Side-chain replacements in a minibinder against TsaE

The target is tRNA threonylcarbamoyladenosine biosynthesis protein TsaE: MKITIHSDSVEETRNLGRVVGSNISPGDILLLTGGLGAGKTTLTQGILWGLGSEEYARSPTFVLVNEYHARIPVYHMDLYRLDSFEDIDGLGLEDYLFGEGLCVIEWADKAQGYFPLDHVDISIEAVSDSARLFTLEAEDGGREQLLSALSELKERISED

The starting design is a minibinder of 67 residues: MTFEARRVRTKIEWLFQRGRWKFGRSGDPRVLREAIDAAEAELRAARGLSRPVREALRRRIADFRAQ

Predicted complex (target, then binder):
Amino acid sequence: MKITIHSDSVEETRNLGRVVGSNISPGDILLLTGGLGAGKTTLTQGILWGLGSEEYARSPTFVLVNEYHARIPVYHMDLYRLDSFEDIDGLGLEDYLFGEGLCVIEWADKAQGYFPLDHVDISIEAVSDSARLFTLEAEDGGREQLLSALSELKERISED
Amino acid sequence: MTFEARRVRTKIEWLFQRGRWKFGRSGDPRVLREAIDAAEAELRAARGLSRPVREALRRRIADFRAQ
């Protein structure tokens, strides 16, 4: 799966997150990449709404697992301050990664090669002050519902 | 392959990935044995796997041990 979605506002980014959150499965892992201020936490807020949570998303300052309560648990992690594979391995993240919740992991490229291969990559590119380009990628195999929902969203956006 | 079978396979491959990385850093072969033992424990604990899937995962673990 590979699809690119354009967003012109915080509201559109939250709506993309809602579509993602409504169409992911228990045990999914989302790896978010993009620079500071790219919209990772804004997207995460939308994801929480799509899972039925009213909690506010916050960008973690340390590698601590923020847990949000939704239709499934959401484990929100930020790897910004980690320097190595050993740092992440020492956190004992297995129960989150292979549990029934959703993992949302910011700055996942800090630990390249640590995470299971069965994940969704979401990269965020700032096109302008308000515009973002989201690229969602995963290996094929059981994510047809998510791809279908993203394709429908993409067509609506292109209609203006 | 079922969702549970995919989850178990993914975890087993992750255990091997982590074991190989640790071995490359330390040179200690015990980390590879720990990965194998953990993969076997994961397969034993798994519920609802078909016999062909379970046998394929046993072969995958045996292949890793032979490396």
């Amino acid at each position: 799966m590979k699809i690119t979605i354009h967003s012109d506002s915080v509201e559109e980014t939250r709506n993309l997150g809602r579509v993602v959150g409504s169409n992911i499965s228990p045990g999914d892992i989302l790896l978010l990449t993009g620079g500071l201020g790219a919209g990772k936490t804004t997207l995460t807020q939308g994801i929480l709404w799509g899972l039925g949570s009213e909690e506010y998303a916050r960008s973690p300052t340390f590698v601590l697992v923020n847990e949000y309560h939704a239709r499934i648990p959401v484990y929100h992690m930020d790897l910004y301050r980690l320097d190595s594979f050993e740092d992440i391995d020492g956190l004992g993240l297995e129960d989150y990664l292979f549990g029934e919740g959703l993992c949302v992991i910011e700055w996942a490229d800090k630990a390249q090669g640590y995470f299971p291969l069965d994940h969704v990559d979401i990269s965020i590119e700032a096109v302008s002050d308000s515009a973002r380009l989201f690229t969602l990628e995963a290996e094929d195999g059981g994510r047809e519902q998510l791809l279908s929902a993203l394709s429908e969203l993409k067509e609506r956006i292109s209609e203006d | 392959m079922t969702f549970e079978a995919r989850r178990v396979r993914t975890k087993i491959e992750w255990l091997f990935q982590r074991g190989r990385w640790k071995f490359g850093r330390s040179g200690d072969p015990r980390v590879l044995r720990e990965a194998i033992d953990a993969a076997e424990a994961e397969l034993r604990a798994a519920r609802g796997l078909s016999r062909p899937v379970r046998e394929a995962l046993r072969r995958r673990i045996a292949d890793f041990r032979a490396q």

All structures and changes in binding described here come from a computational model that predicts and assesses interfaces; none is measured.

With tyrosine in place of Lys11, leucine in place of Arg18 and serine in place of Arg25, the first mutant ranks lower than the starting design, which remains the incumbent. Tyr11 still rests on the target's Phe98, and Leu18 meets its Phe85 and Tyr114. These contacts may not compensate for the lost salt bridges to target Asp89 and Glu86.

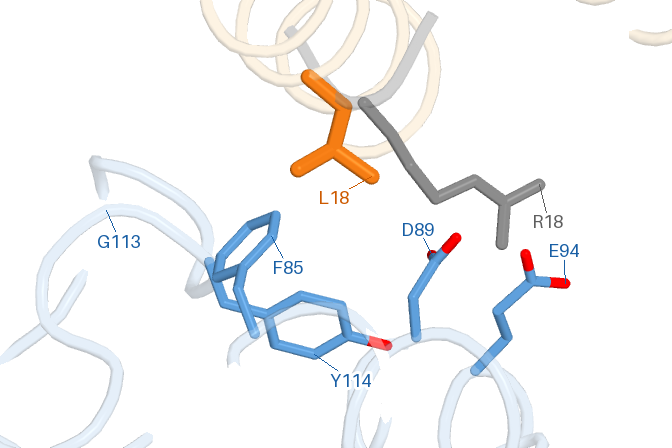
Leucine (orange) in place of Arg18 (gray), with target residues including Phe85, Asp89 and Tyr114 in blue. These views use one predicted model apiece and draw its polar contacts as dashes; a bond that most other predictions lack is treated as absent in the text.

Phenylalanine in place of Gln17 lowers predicted affinity. The ring lies against target Phe85 and Gly113 but cannot reproduce the glutamine's hydrogen bond to the Gly113 backbone, which may be worth more.

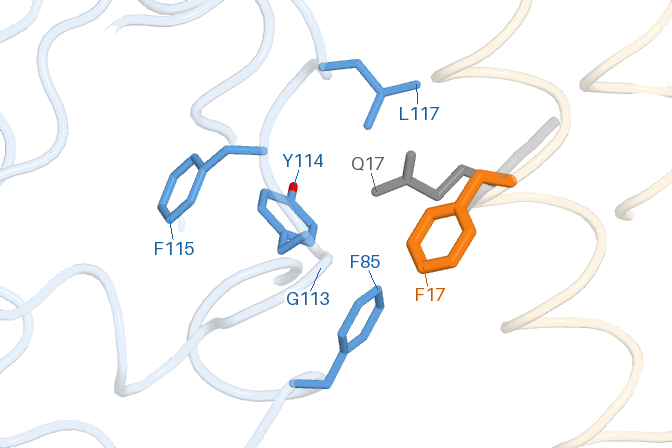
Phenylalanine in place of Gln17, with target Phe85 and Gly113.

A mutant with glutamine in place of both Arg6 and Arg7, and asparagine in place of Gln17, is predicted to bind more weakly. Asn17 preserves the bond to target Gly113, but neither new glutamine holds a contact, and the hydrogen bond from Arg6 to the target's Gly141 backbone disappears. Removing positive charge opposite an acidic surface may contribute.

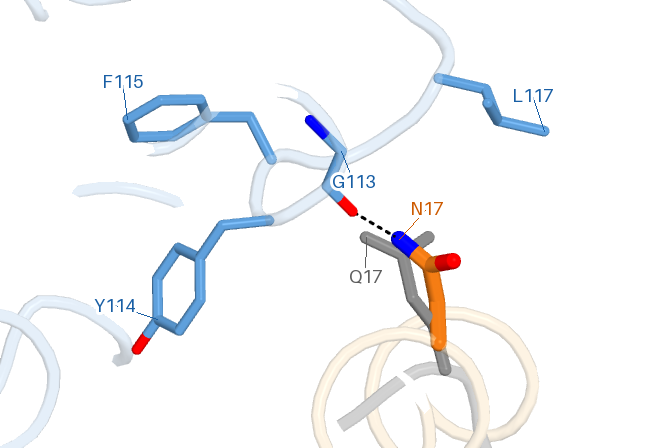
Asparagine in place of Gln17, with target Gly113 and Phe115.

Phenylalanine in place of Arg6, alone, is predicted to destabilize the complex. The ring gives up the bond to target Gly141 and only grazes Asp118, suggesting that the arginine itself is useful.

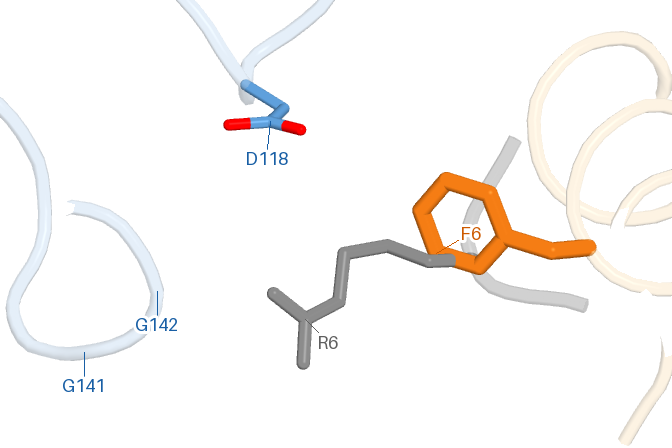
Phenylalanine in place of Arg6, with target Asp118 and Gly141.

With histidine in place of Trp21, predicted affinity rises, and this mutant becomes the incumbent. Tryptophan lies against target Phe85 and Glu86; histidine keeps the former contact and hydrogen-bonds to the latter. The smaller, more polar ring plausibly suits this boundary between aromatic and acidic surface.

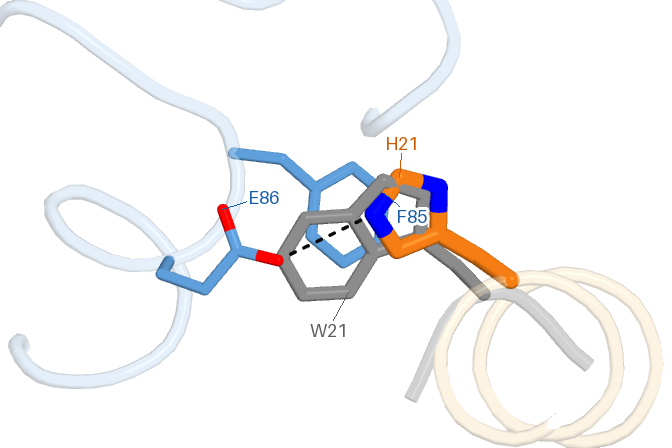
Histidine in place of Trp21, with target Phe85 and Glu86.

Methionine in place of both Arg7 and Trp14, with tryptophan in place of Lys11, ranks far lower. In the incumbent, all three original residues touch target Phe98, and Lys11 pairs with target Glu94. Trp14 also nestles against the target's Glu94, Tyr114 and Pro116 and bonds to the Tyr114 backbone. Its loss is a likely cause, but the mutant cannot be placed reliably on the target, so its contacts are unknown.

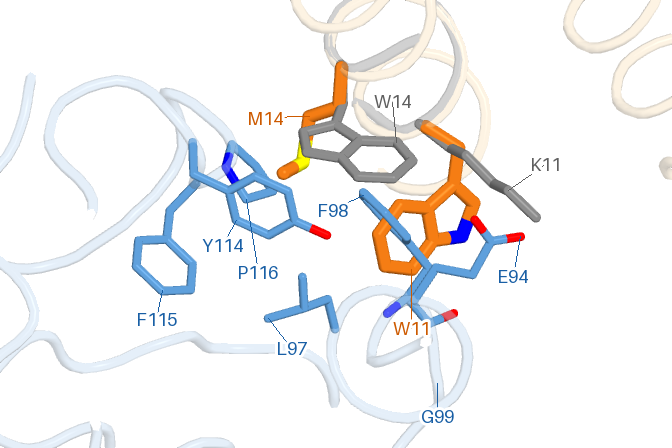
Methionine in place of Trp14 and tryptophan in place of Lys11, laid onto the incumbent's pose, with target Glu94, Phe98 and Tyr114.

Combining lysine in place of Arg7, glutamate in place of Lys11 and alanine in place of Arg25 makes predicted affinity fall sharply. Contact with target Phe98 survives, but the salt bridges to its Glu94 and Glu86 do not, and the binder's Glu4 now lies near target Glu100. Repulsion between acidic groups is a reasonable explanation.

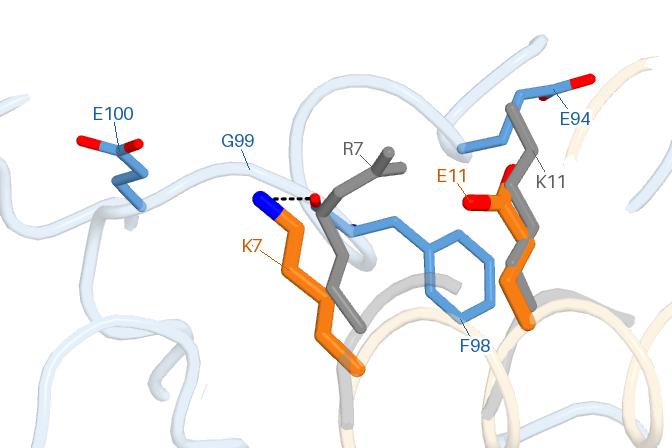
Lysine in place of Arg7 and glutamate in place of Lys11, with target Glu94, Phe98 and Glu100.

When histidine stands in place of Thr10, Lys22 and Arg25, the modelled interface deteriorates. His10 gains a hydrogen bond to target Asp118, but position 22 exchanges its salt bridge with target Asp89 for a hydrogen bond, and position 25 loses its bridge to target Glu86. Being mostly uncharged, histidine probably complements these acids less well.

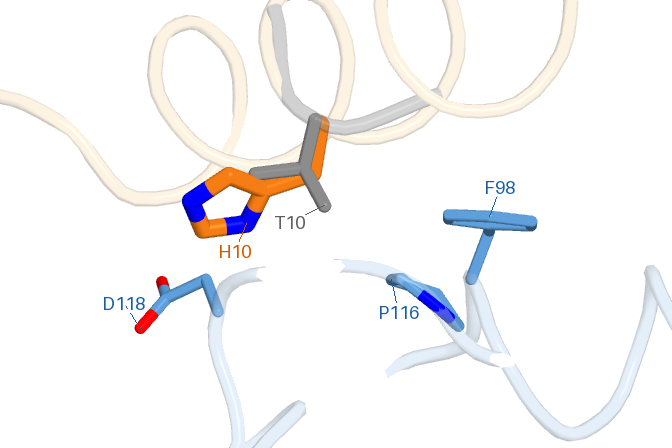
Histidine in place of Thr10, with target Phe98, Pro116 and Asp118.

Leucine in place of Phe16 is predicted to weaken binding. Neither residue maintains contact with the target, so direct contacts do not explain the result. Elsewhere, Gln17 loses a bond to the target's Phe115 backbone and Arg18 gains a salt bridge to target Glu94, hinting at a shift in how the helix sits.

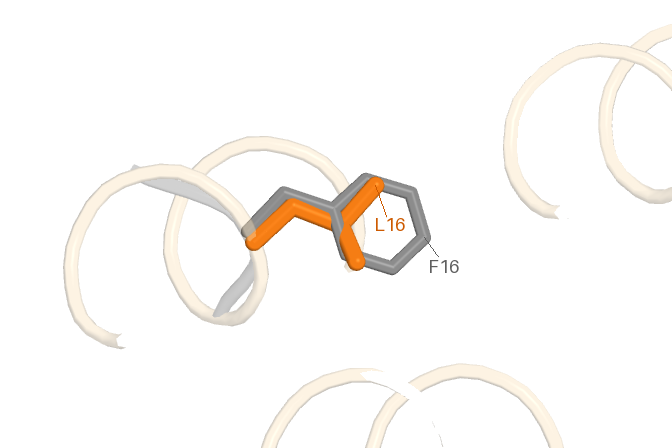
Leucine in place of Phe16, with no target residue near enough to draw.

Alanine in place of Arg25 leaves predicted affinity about the same, and the incumbent stays. The salt bridge to target Glu86 is lost at little apparent cost, as often happens when water competes for an ion pair. The sharp fall in the earlier mutant containing Ala25 therefore probably involves its Lys7 or Glu11.

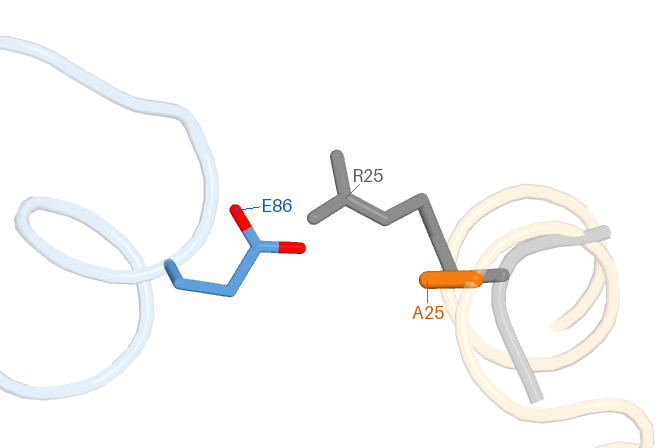
Alanine in place of Arg25, with target Glu86.

A mutant carrying serine in place of Thr2, methionine in place of Thr10 and valine in place of Ile12 is predicted to bind more tightly, and all three replacements are carried forward. Whereas Thr10 touches target Pro116, the longer, flexible methionine also reaches Phe98 and Asp118. Positions 2 and 12 have no lasting contact before or after, making Met10 the likeliest contributor, although it is not tested alone.

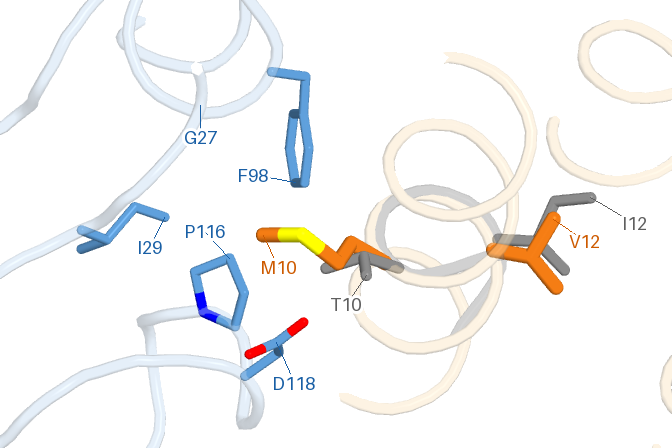
Methionine in place of Thr10 and valine in place of Ile12, with target Phe98, Pro116 and Asp118.

With methionine in place of Phe3, glutamine in place of His21 and tyrosine in place of Arg25, the modelled interface deteriorates markedly. Met3 retains target Pro26 but not Glu100. Gln21 stays on target Phe85 while bonding to the Gly113 backbone instead of Glu86, and Tyr25 forfeits the salt bridge to that same glutamate. These losses may add up.

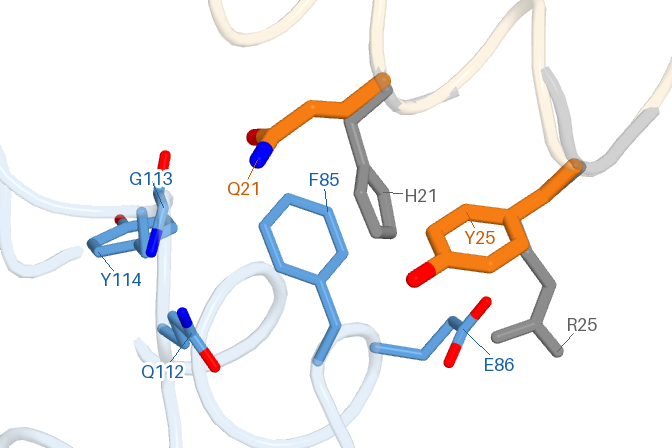
Glutamine in place of His21 and tyrosine in place of Arg25, with target Phe85, Glu86 and Gly113.

Alanine in place of Arg25, now in the incumbent containing Met10, ranks about level and is not adopted. The short side chain merely brushes target Glu86, again suggesting that this salt bridge is dispensable.

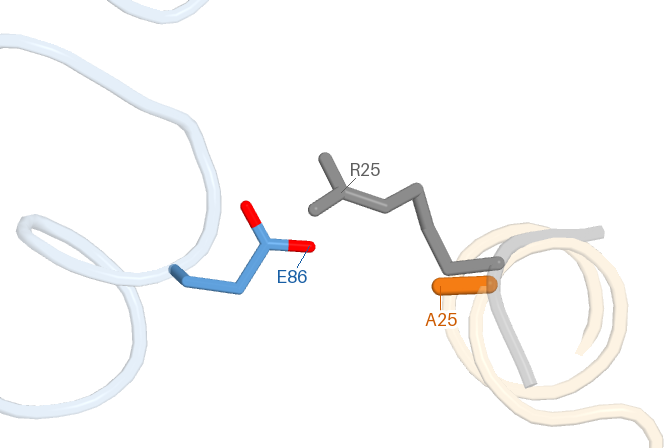
Alanine in place of Arg25, shown beside the target's Glu86.

Together, leucine in place of His21, phenylalanine in place of Lys22 and alanine in place of Arg25 are predicted to stabilize the complex, giving a new incumbent. The polar links from these positions to target Glu86 and Asp89 give way to packing: Leu21 meets the target's Phe85 and Tyr114, and Phe22 lies across its Phe85, Glu86 and Asp89. Gln17 also gains target Leu117, while Met10 leaves target Pro116. Covering the aromatic patch may outweigh the lost bonds, though the shares of Leu21 and Phe22 cannot be separated.

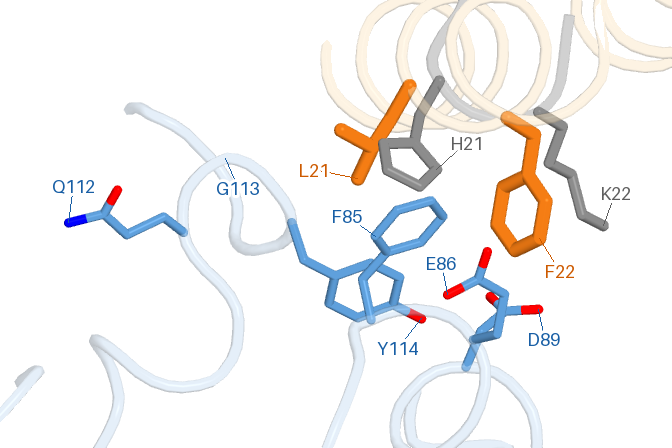
Leucine in place of His21 and phenylalanine in place of Lys22, with target Phe85, Glu86, Asp89 and Tyr114.

Tyrosine in place of both Gln17 and Ala25, with tryptophan in place of Phe22, lowers predicted affinity greatly. Trp22 and Tyr25 add hydrogen bonds to target Asp89 and Glu86, respectively. Tyr17, however, loses the glutamine's bonds to the target backbone at Gly113 and Phe115 and its contact with Leu117, consistent with the earlier cost of an aromatic ring there.

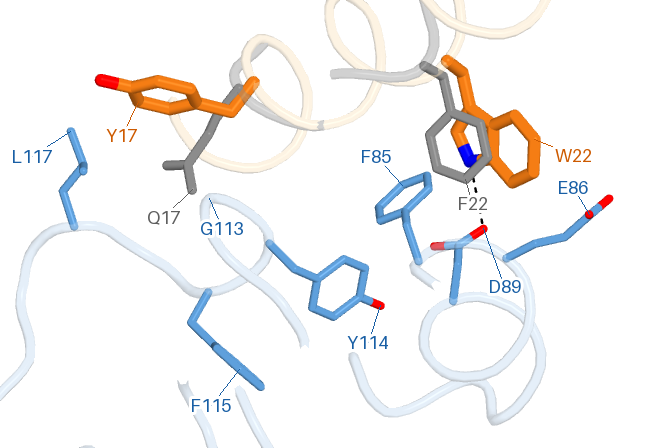
Tryptophan in place of Phe22 and tyrosine in place of Gln17, with target Asp89, Gly113 and Phe115.

Leucine in place of Phe3, glutamine in place of Lys11 and methionine in place of Leu21 give a mutant that ranks much lower. Gln11 and Met21 preserve their predecessors' packing, whereas Leu3 comes away from target Pro26 and Glu100. The missing ring, perhaps with the lost charge at position 11, may be responsible.

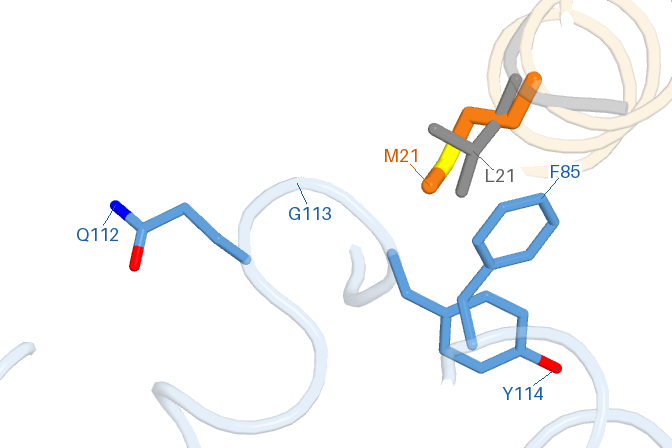
Methionine in place of Leu21, with target Phe85, Gly113 and Tyr114.

With arginine in place of Phe3, Leu21 and Phe22, the design is predicted to bind far more weakly. Arg3 loses target Glu100, and Arg21 bonds to the target's Gln112 backbone but brings charge against Phe85. Arg22 abandons the ring's packing to pair with target Asp89, while Arg18 loses its own bridge there. Extra positive charge thus seems a poor substitute for nonpolar contact, even on an acidic surface.

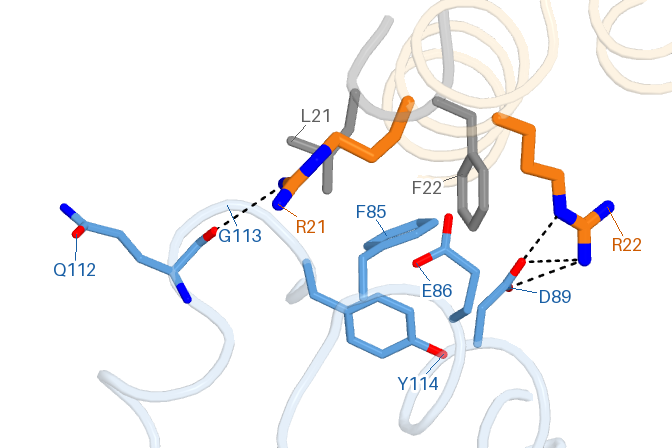
Arginine in place of Leu21 and Phe22, with target Phe85, Asp89 and Gln112.

Tyrosine in place of Phe3, phenylalanine in place of Arg6 and glutamine in place of Arg18 are predicted to destabilize the complex severely. In the incumbent, Arg6 forms salt bridges with target Asp28 and Asp118, and Arg18 with target Asp89. Removing these charges may explain the result, but the model finds no dependable binding arrangement from which to read new contacts.

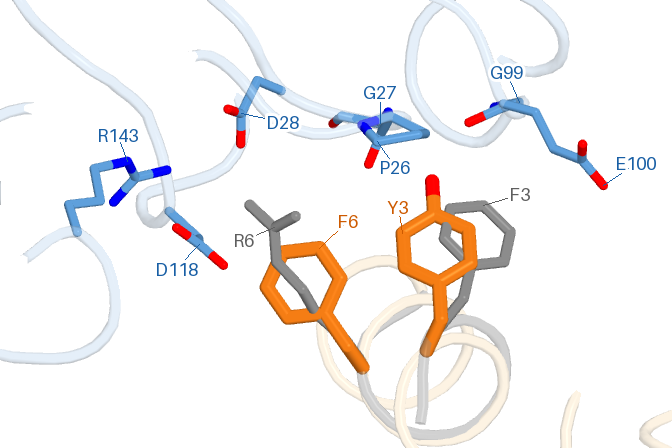
Phenylalanine in place of Arg6 and tyrosine in place of Phe3, laid onto the incumbent's pose, with target Pro26, Asp28 and Asp118.

With tyrosine in place of Arg6, predicted affinity falls. Tyrosine touches and hydrogen-bonds to target Asp118 and removes a like charge near target Arg143, yet the salt bridges vanish and Phe3 slips off target Pro26. Charge pairing appears to be the more valuable role here.

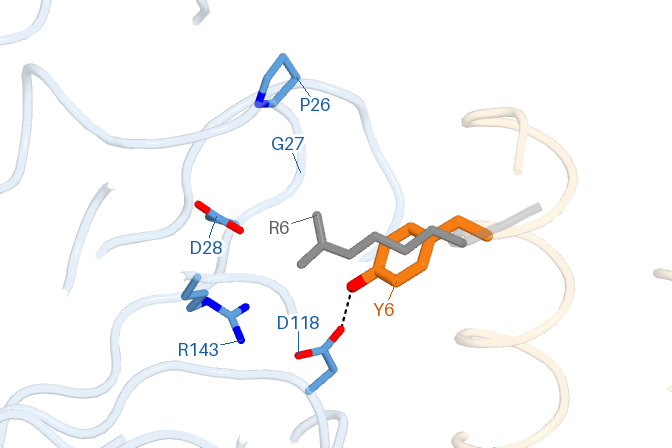
Tyrosine in place of Arg6, with target Asp28, Asp118 and Arg143.

The best design overall carries Ser2, Met10, Val12, Leu21, Phe22 and Ala25, ranks far higher than the start and has a confidently predicted interface: MSFEARRVRMKVEWLFQRGRLFFGASGDPRVLREAIDAAEAELRAARGLSRPVREALRRRIADFRAQ

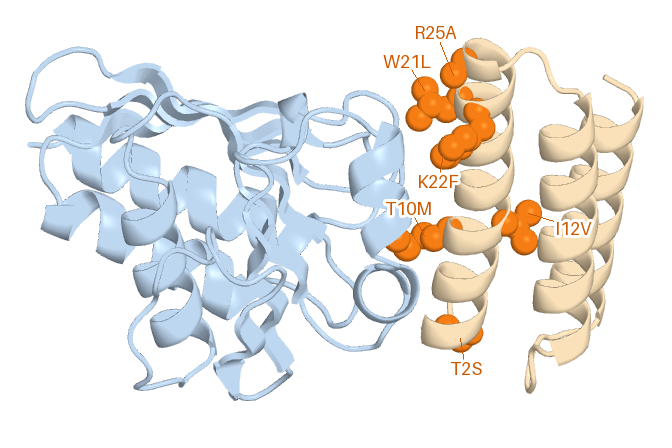
The final complex, with the target pale blue, the binder pale orange and side chains that differ from the start as orange spheres.

Against TsaE, the predictions favor a helix that covers nonpolar patches while pairing with selected acids around them. At its centre, the large ring of Trp14 lies among the target's Phe98, Tyr114, Phe115 and Pro116, with Arg7, Met10 and Lys11 also resting on that Phe98. Toward one end, hydrophobic Leu21 and Phe22 cover target Phe85; toward the other, aromatic Phe3 meets target Pro26 and Glu100. The favored polar residues are Arg6 for target Asp28 and Asp118, Arg18 for target Asp89, and Gln17, whose amide bonds to the target backbone. Position 25 can be as small as alanine.

Single replacements argue against aromatic rings at binder positions 6 and 17, and against assuming that Phe16 is free to change because it lacks a target contact. Combined replacements suggest, less certainly, avoiding the loss of Phe3 or Trp14, the removal or reversal of positive charge at positions 11 and 18, and arginine at positions 21 and 22.